The surface that this nanobody covered on bacterial large ribosomal subunit protein bL21 was made mostly of β-strands. One part offered exposed backbone amid polar and charged side chains, and another was a hydrophobic patch beside a short loop. All structures and effects on binding described here were computed, not measured.

The target sequence was: MYAVIESGGKQHRVVEGETLKLEKIDVPTGGSIEFDRVLLIGGDSVKIGTPLVAGGKVTAEVVAHGRHGKIKIVKFNRRKHYRRETGHRQWYTEVKITGITA

The starting nanobody was: QVQLQESGGGLVQPGGSLRLSCAASGSISNIFLMGWYRQTPGNQRELVATILDDGETTYADSLKGRFTISRENAENTVYLQMNSLKPEDTAIYYCKYLEMRSRTYLEPYWGQGTQVTVSS

Co-folded model of the target and the binder:
Amino acid sequence: MYAVIESGGKQHRVVEGETLKLEKIDVPTGGSIEFDRVLLIGGDSVKIGTPLVAGGKVTAEVVAHGRHGKIKIVKFNRRKHYRRETGHRQWYTEVKITGITA
Amino acid sequence: QVQLQESGGGLVQPGGSLRLSCAASGSISNIFLMGWYRQTPGNQRELVATILDDGETTYADSLKGRFTISRENAENTVYLQMNSLKPEDTAIYYCKYLEMRSRTYLEPYWGQGTQVTVSS
Repeated sequence: MYAVIESGGKQHRVVEGETLKLEKIDVPTGGSIEFDRVLLIGGDSVKIGTPLVAGGKVTAEVVAHGRHGKIKIVKFNRRKHYRRETGHRQWYTEVKITGITA
Repeated sequence: QVQLQESGGGLVQPGGSLRLSCAASGSISNIFLMGWYRQTPGNQRELVATILDDGETTYADSLKGRFTISRENAENTVYLQMNSLKPEDTAIYYCKYLEMRSRTYLEPYWGQGTQVTVSS
């Protein structure tokens, strides 16, 4: 059984027990998260949200917070002049999926 | 930059049929989900049908088998065959794709919409 969730303006396909990196979520390491924006639940059968799956929930535990590494390959150096001048690494929140409720 | 464009909408009489199509411009690969949604003024966008990359289809219960979704993976195109059309099917129809950018990350794309009008 898997789910598609929306978090941080992005959509993620998740399964129970999986870890993944998400847009920063302001929850301490070891804290619990409940994702209530579930767009799809799949497996033996599929539930599609309109736009959300009624009663769909995904739970997770925060494993870590970190920053993405900078890409230093030449092709990124001048693609967006003002973006390169800021040089910021994006923060992420790594979570472990603890449950999917249909 | 990927853009989706619907075609095949228009004016049709009750009981008639239309076939919608949606094509992607730009580079897109590994499309997990293709689907159709519809919206009337003042209401939320509602599911019509979806088809997954394994061929599994889902339809809104209200359609009663009148609509059929299909996809052409080689051309990244999705179709909606609409039969036995009723005035209640009048809406703007939008296509949606979910591209699997990685094992856990899906990129959504929406079309601009095509009007379907079913009137006497």

Residues are numbered sequentially along each chain, not by an antibody scheme. In the starting model, the binder's CDR3 loop lay along a target strand, with Thr104 and Leu106 making backbone-to-backbone hydrogen bonds to the target's Arg13 and Gln11, respectively. CDR2 and the framework residue Leu47 covered the patch around the target's Val46 and Ile48, while Phe32 of CDR1 rested on the target's Tyr2. Each candidate was made from the running best, initially this design, and compared with it.

The first candidate changed threonine 58 to methionine, arginine 103 to tryptophan and proline 108 to lysine, and it ranked worse. The original residues had touched the target's Ile48, Glu18 and Gln11, respectively. Tryptophan could not reproduce the salt bridge from arginine to Glu18, a possible cost, but the new complex was too uncertain to show which substitution mattered.

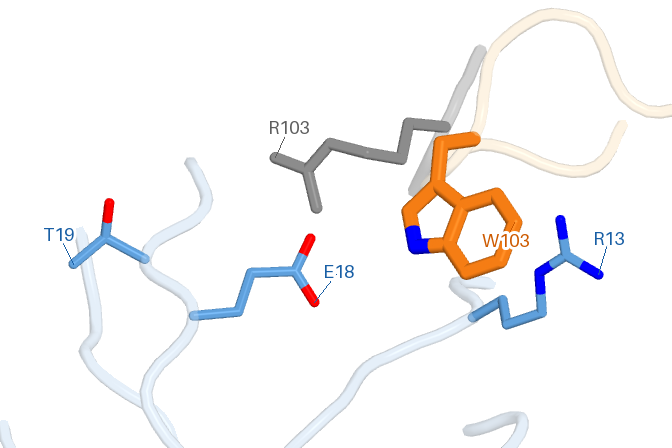
Arginine 103 to tryptophan near the target's Arg13 and Glu18, with the old side chain gray, the new one orange and target residues blue. The close-ups each come from a single predicted structure, whose polar contacts are dashed; some don't hold up in repeat predictions, and the text doesn't count them.

Changing tyrosine 105 to leucine, on its own, gave a candidate that ranked far worse. The CDR3 tyrosine had lain against the target's Lys10, and without it the binder could not be placed reliably. A flat ring probably suited the long lysine side chain better than a shorter, branched group did.

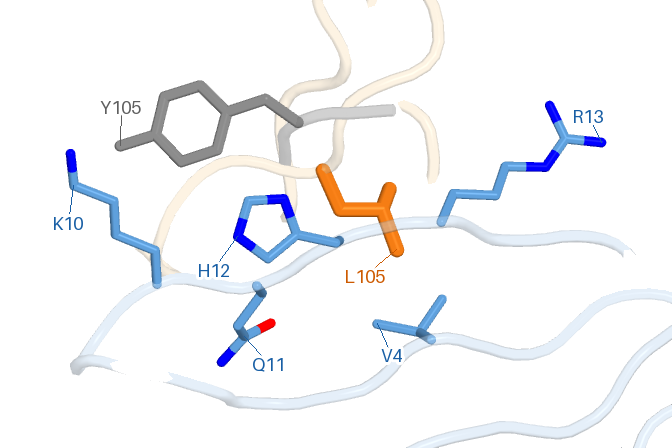
Tyrosine 105 to leucine, overlaid on the earlier pose, near the target's Lys10, Gln11 and His12.

The next candidate combined threonine 50 to arginine, leucine 52 to isoleucine and arginine 103 to lysine. It ranked far worse. In CDR2, Thr50 and Leu52 had covered the target's Ile48 and Val46. A long, charged arginine may have been unwelcome on that hydrophobic patch, although no dependable structure emerged to support the idea.

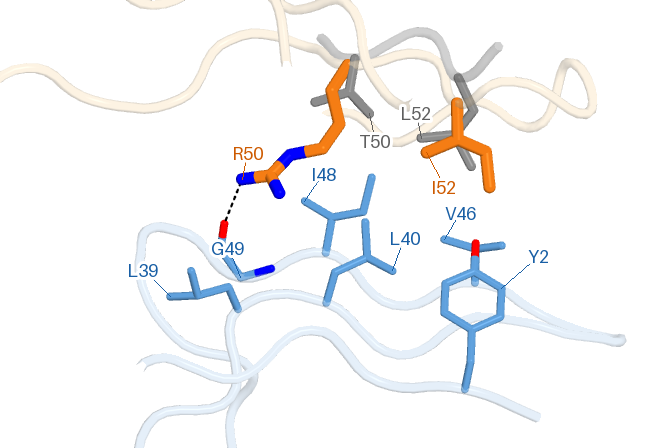
Leucine 52 to isoleucine and threonine 50 to arginine near the target's Leu40, Val46 and Ile48.

Leucine 52 to proline, threonine 104 to arginine and leucine 106 to phenylalanine together ranked far worse. Both residues that paired with the target's backbone became bulkier, and proline constrained the CDR2 backbone next to the target's Val46. Either change could have disturbed the fit, but the new contacts were unresolved.

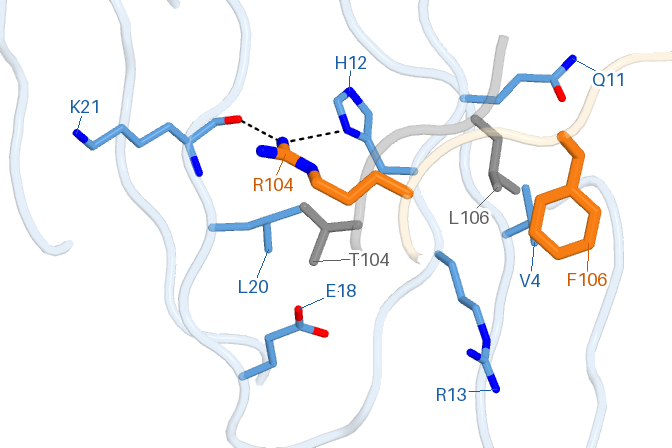
Threonine 104 to arginine and leucine 106 to phenylalanine along the target's Gln11, His12 and Arg13.

With lysine 96 to tyrosine, leucine 98 to histidine and tyrosine 105 to tryptophan, all in CDR3, the design ranked far worse. Lys96 had made no lasting contact, and Leu98 had only grazed the target's Gln11. The clearest contact at stake was that of Tyr105 with the target's Lys10, but an uncertain model left open whether the larger ring was responsible.

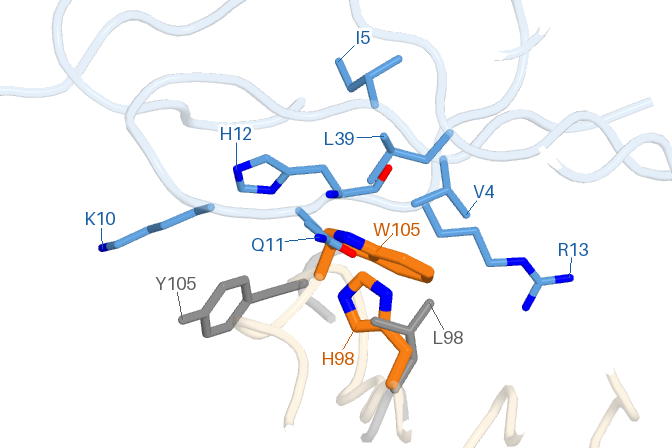
Tyrosine 105 to tryptophan and leucine 98 to histidine, overlaid on the earlier pose, near the target's Lys10 and Gln11.

Another candidate changed glutamate 56 to arginine, threonine 104 to histidine and proline 108 to valine. It ranked far better and became the running best. Arg56 still lay on the target's Val46 and added hydrogen bonds to the backbone of Gly43 and Asp44 in the adjoining loop. Arginine can donate such bonds to carbonyl oxygens, whereas a glutamate carboxylate cannot.

His104 lost the threonine's hydrogen bond with the target's His12, but kept the backbone pairing with Arg13 and the contact with Leu20, and it now touched and hydrogen-bonded to Glu18. Val108 met the target's Gln11, as proline had. The new polar contacts plausibly explained the gain, though their separate shares were unknown.

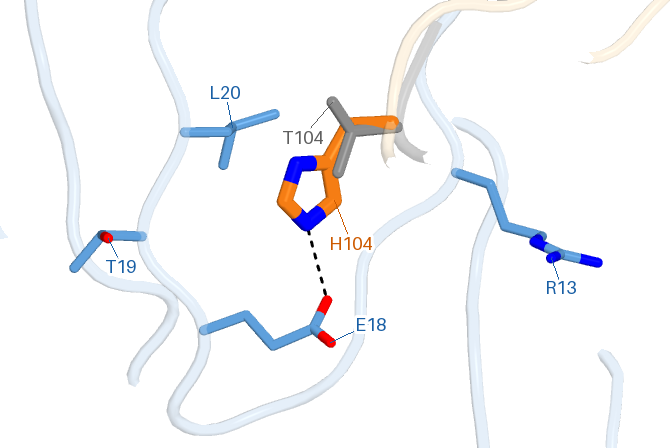
Threonine 104 to histidine beside the target's Arg13, Glu18 and Leu20.

Changing arginine 56 to glycine, methionine 100 to glutamate and histidine 104 to threonine made the design rank worse. Glu100 formed a salt bridge with the target's Arg13. However, Gly56 let go of the target's loop, Leu52 came away from the target's Val46, and Thr104 lacked the bond to Glu18. These losses may have outweighed the new charge pair.

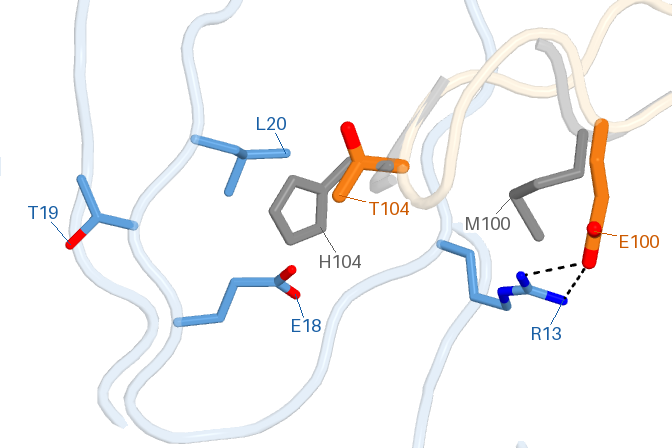
Histidine 104 to threonine and methionine 100 to glutamate near the target's Arg13 and Glu18.

Asparagine 30 to serine, threonine 58 to valine and leucine 98 to glutamine together ranked better, and all three were carried forward. Valine resembles threonine with a methyl in place of the hydroxyl, and it reached the target's Val46 as well as Ile48. Gln98 turned a marginal contact with the target's Gln11 into a hydrogen bond, while position 30 remained without a stable partner.

Elsewhere, the binder's Phe32 and Thr50 picked up contacts with Val4 and Ile48, while its Leu47 left the target's Thr50 and its Arg56 lost the bond to Asp44. A closer match of polarity at positions 58 and 98 was a reasonable explanation for the net gain.

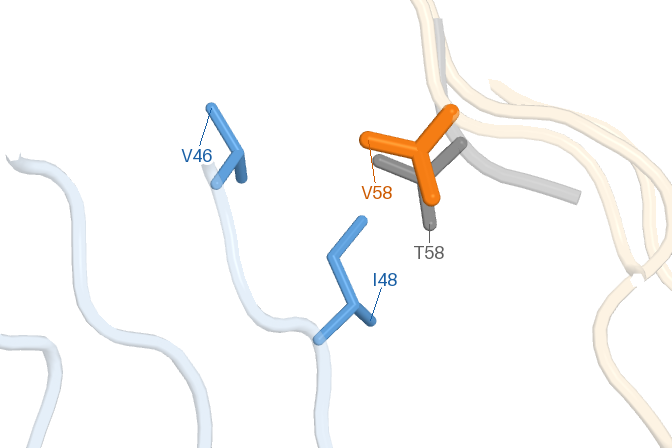
Threonine 58 to valine beside the target's Val46 and Ile48.

A candidate bearing arginine 56 to tyrosine, histidine 104 to methionine and valine 108 to glutamine ranked far worse. It replaced the side chains that had hydrogen-bonded to the target's Gly43 and Glu18, and methionine offered no donor in return. That may have contributed, but the binder's placement was too doubtful to tell.

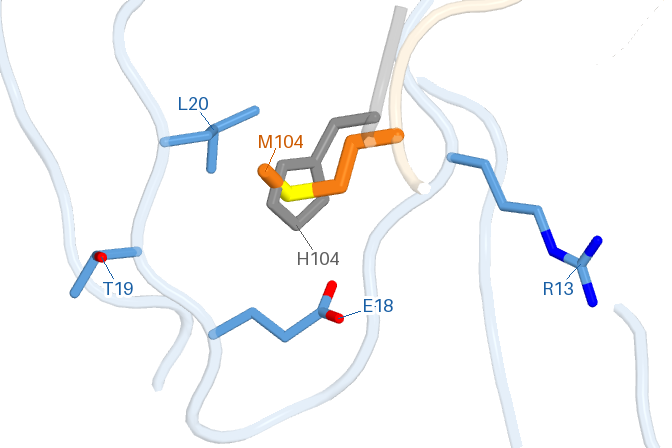
Histidine 104 to methionine near the target's Arg13, Glu18 and Leu20.

The combination of arginine 56 to threonine, methionine 100 to glutamate and arginine 101 to lysine ranked far worse. Thr56 still touched the target's Val46 but seemed too short to reach the backbone of Gly43. Glu100 traded packing against the target's Arg13 for a salt bridge, and position 101 had no consistent contact before or after.

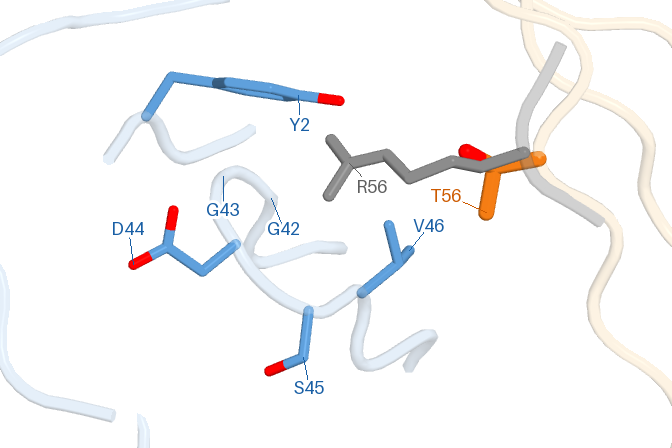
Arginine 56 to threonine beside the target's Gly43, Asp44 and Val46.

Next came phenylalanine 32 to tryptophan, leucine 33 to glutamine and methionine 100 to glutamate, which ranked far worse. Trp32 met the same target residues as phenylalanine (Tyr2, Val4, Arg13 and Leu40), and position 33 stayed peripheral. Glu100 again exchanged packing for a salt bridge. The contacts alone did not explain so large a decline.

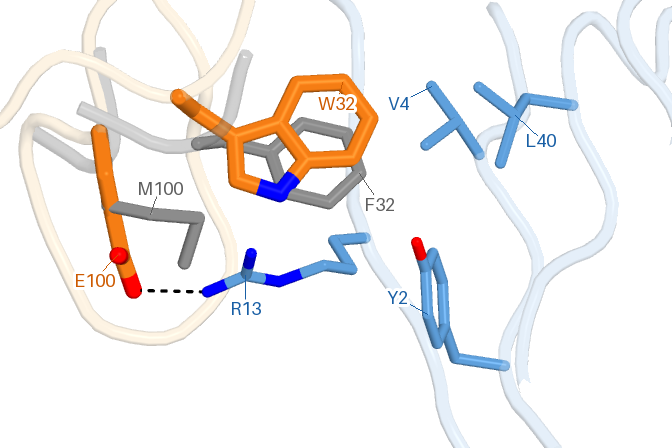
Phenylalanine 32 to tryptophan and methionine 100 to glutamate near the target's Tyr2, Val4, Arg13 and Leu40.

When glutamine 98 to glutamate was joined by methionine 100 to glutamate and histidine 104 to threonine, the candidate ranked far worse. The side-chain hydrogen bonds to the target's Gln11 and Glu18 disappeared, and the binder's Leu106 no longer leaned on Arg13. Gains elsewhere, including the salt bridge from Glu100 to that arginine, apparently did not compensate.

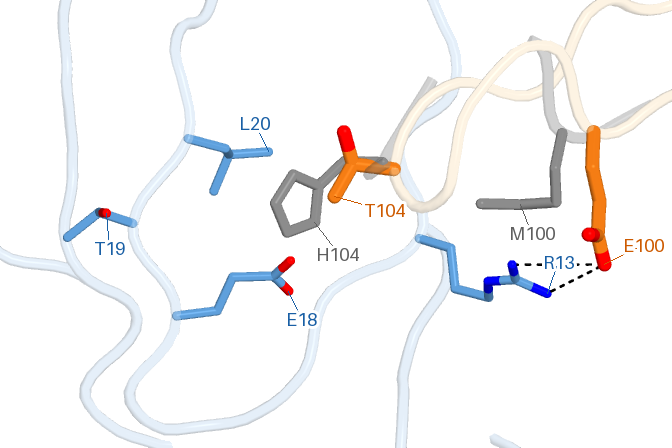
Histidine 104 to threonine and methionine 100 to glutamate with the target's Arg13, Glu18 and Leu20.

Phenylalanine 32 to tyrosine, valine 58 to leucine and valine 108 to proline produced a design that ranked far worse. The ring at position 32 acquired a hydroxyl in largely nonpolar surroundings, and a longer side chain replaced the one covering the target's Val46 and Ile48. Crowding was conceivable at either site, but no trustworthy arrangement was found.

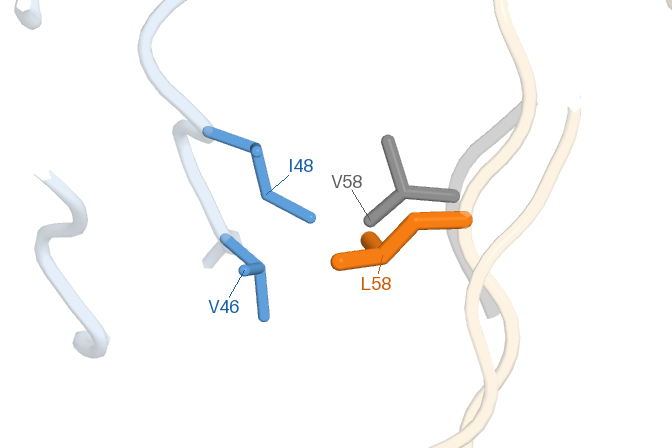
Valine 58 to leucine, overlaid on the earlier pose, beside the target's Val46 and Ile48.

The single substitution of phenylalanine 32 to isoleucine ranked far worse. The CDR1 ring had spanned the target's Tyr2, Val4, Arg13 and Leu40, and with isoleucine the complex became ill defined. Since both side chains are hydrophobic, the site probably depended on the ring's reach and flat shape.

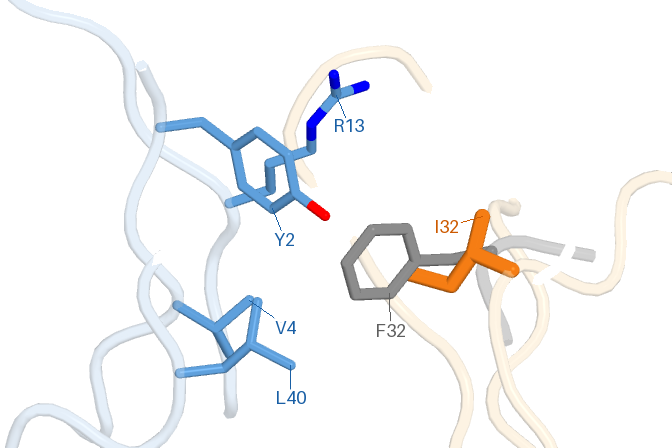
Phenylalanine 32 to isoleucine among the target's Tyr2, Val4, Arg13 and Leu40.

Valine 58 to glycine, also made alone, ranked far worse. Glycine lost the target's Val46 and only brushed Ile48. Although the binder's Leu47 and Arg56 recovered their earlier contacts, the result suggested that covering this hydrophobic pair mattered more to predicted binding. Glycine's flexibility may have added to the cost.

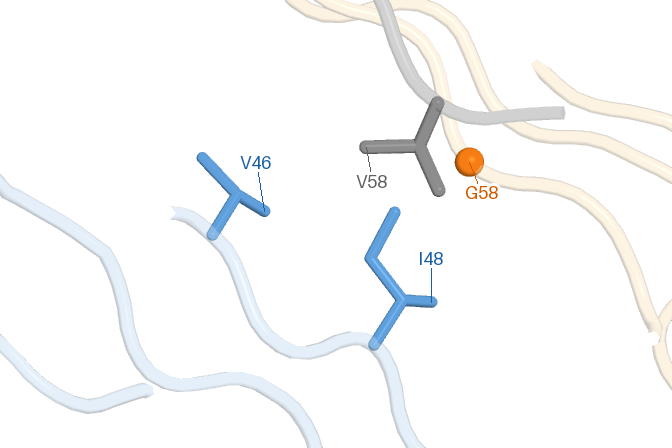
Valine 58 to glycine next to the target's Val46 and Ile48.

A change of leucine 106 to tyrosine left the design ranking far worse. Leucine had nestled against the target's Val4, Gln11 and Arg13 while pairing with the backbone of Gln11. A larger, rigid ring may not have fitted without disturbing that pairing, though the model was too unsettled to show it.

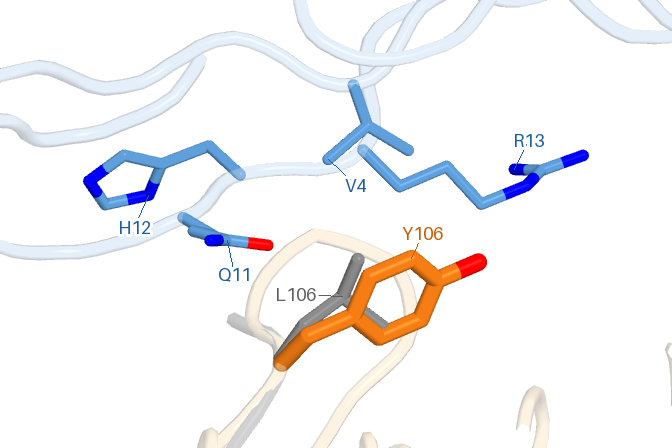
Leucine 106 to tyrosine near the target's Val4, Gln11 and Arg13.

Three adjacent substitutions, arginine 103 to lysine, histidine 104 to glutamate and tyrosine 105 to threonine, ranked far worse. Glu104 kept the backbone pairing but put a negative charge close to the target's Glu18, where histidine had made a hydrogen bond. Thr105 lost the target's Lys10, and Lys103 gave up what was by then only a faint contact with Glu18. Repulsion and lost packing were both likely contributors.

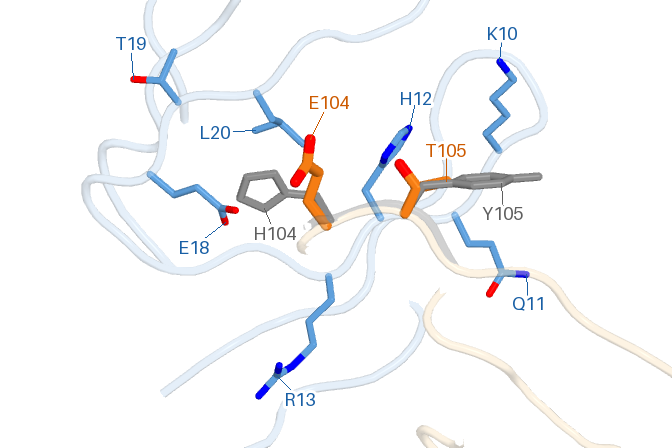
Histidine 104 to glutamate and tyrosine 105 to threonine near the target's Lys10, Arg13 and Glu18.

Methionine 100 to phenylalanine, with no other change, ranked better and became the running best. Both side chains lay against the target's Arg13, so the gain involved no new partner. An aromatic ring is less flexible than methionine and can interact favorably with arginine's flat, positively charged end, which may have improved the existing contact.

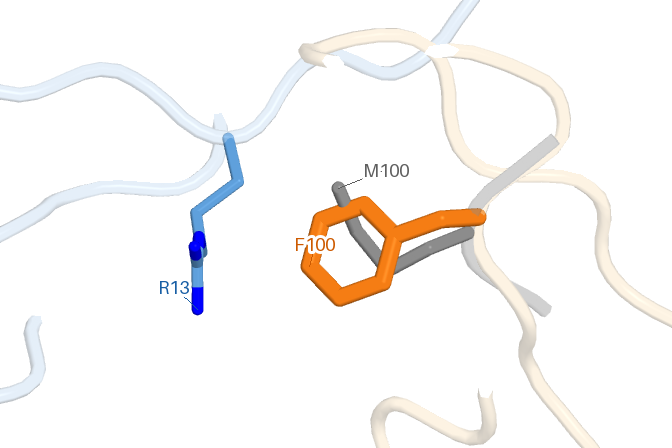
Methionine 100 to phenylalanine beside the target's Arg13.

A candidate with phenylalanine 32 to leucine, phenylalanine 100 to aspartate and leucine 106 to threonine ranked far worse. All three original side chains had pressed on the target's Arg13. Making them smaller, and two of them polar, presumably weakened that cluster, although the new contacts could not be established.

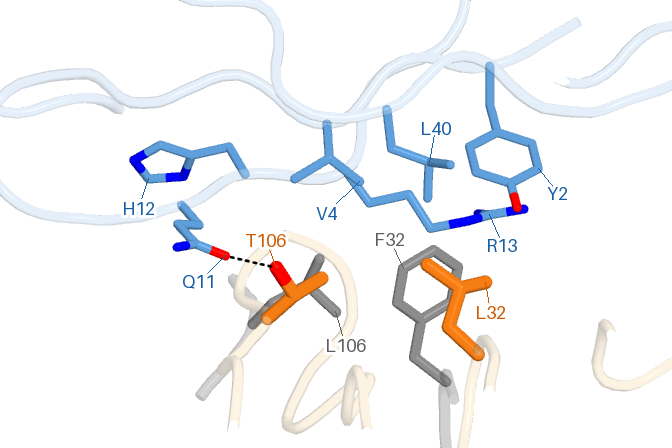
Phenylalanine 32 to leucine and leucine 106 to threonine near the target's Val4, Gln11 and Arg13.

The best design overall was the candidate that introduced Phe100, which also carried Ser30, Arg56, Val58, Gln98, His104 and Val108. It ranked far better than the starting nanobody, and its interface was predicted with confidence.

Its sequence was: QVQLQESGGGLVQPGGSLRLSCAASGSISSIFLMGWYRQTPGNQRELVATILDDGRTVYADSLKGRFTISRENAENTVYLQMNSLKPEDTAIYYCKYQEFRSRHYLEVYWGQGTQVTVSS

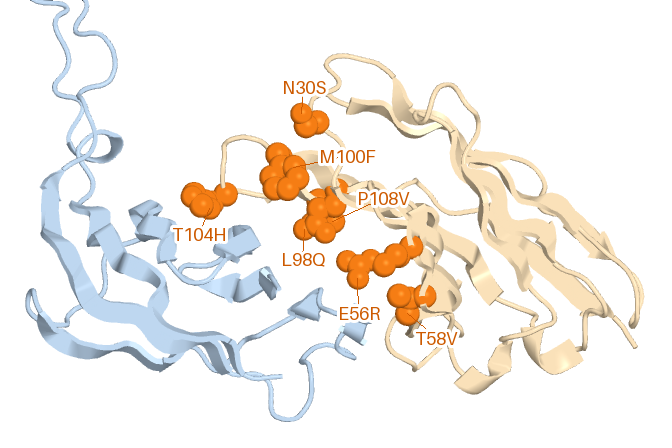
The whole final complex, with the target pale blue, the binder pale orange and the side chains that differ from the start as orange spheres.

The predictions favored a binder whose CDR3 paired with the backbone of the target's Gln11 and Arg13 and surrounded that strand with well-fitted side chains. These were phenylalanines at 32 and 100 and leucine at 106 around the target's Arg13, and tyrosine at 105 against Lys10. On the target's Val46 and Ile48, they favored a compact hydrophobic residue, valine, at 58, alongside the binder's Leu47, Thr50 and Leu52.

The preferred polar contacts ran from the binder's Arg56 to the backbone of Gly43, from its Gln98 to Gln11, and from its His104 and Arg103 to Glu18, although these positions were only ever changed in combinations. Single substitutions argued against aliphatic replacements for the rings at 32 and 105, against removing the side chain at 58, and against tyrosine at 106. Combined substitutions suggested avoiding acidic residues at 100 and 104: every candidate with glutamate at 100 ranked below the running best despite its salt bridge, whereas an aromatic ring against the same target arginine improved predicted binding.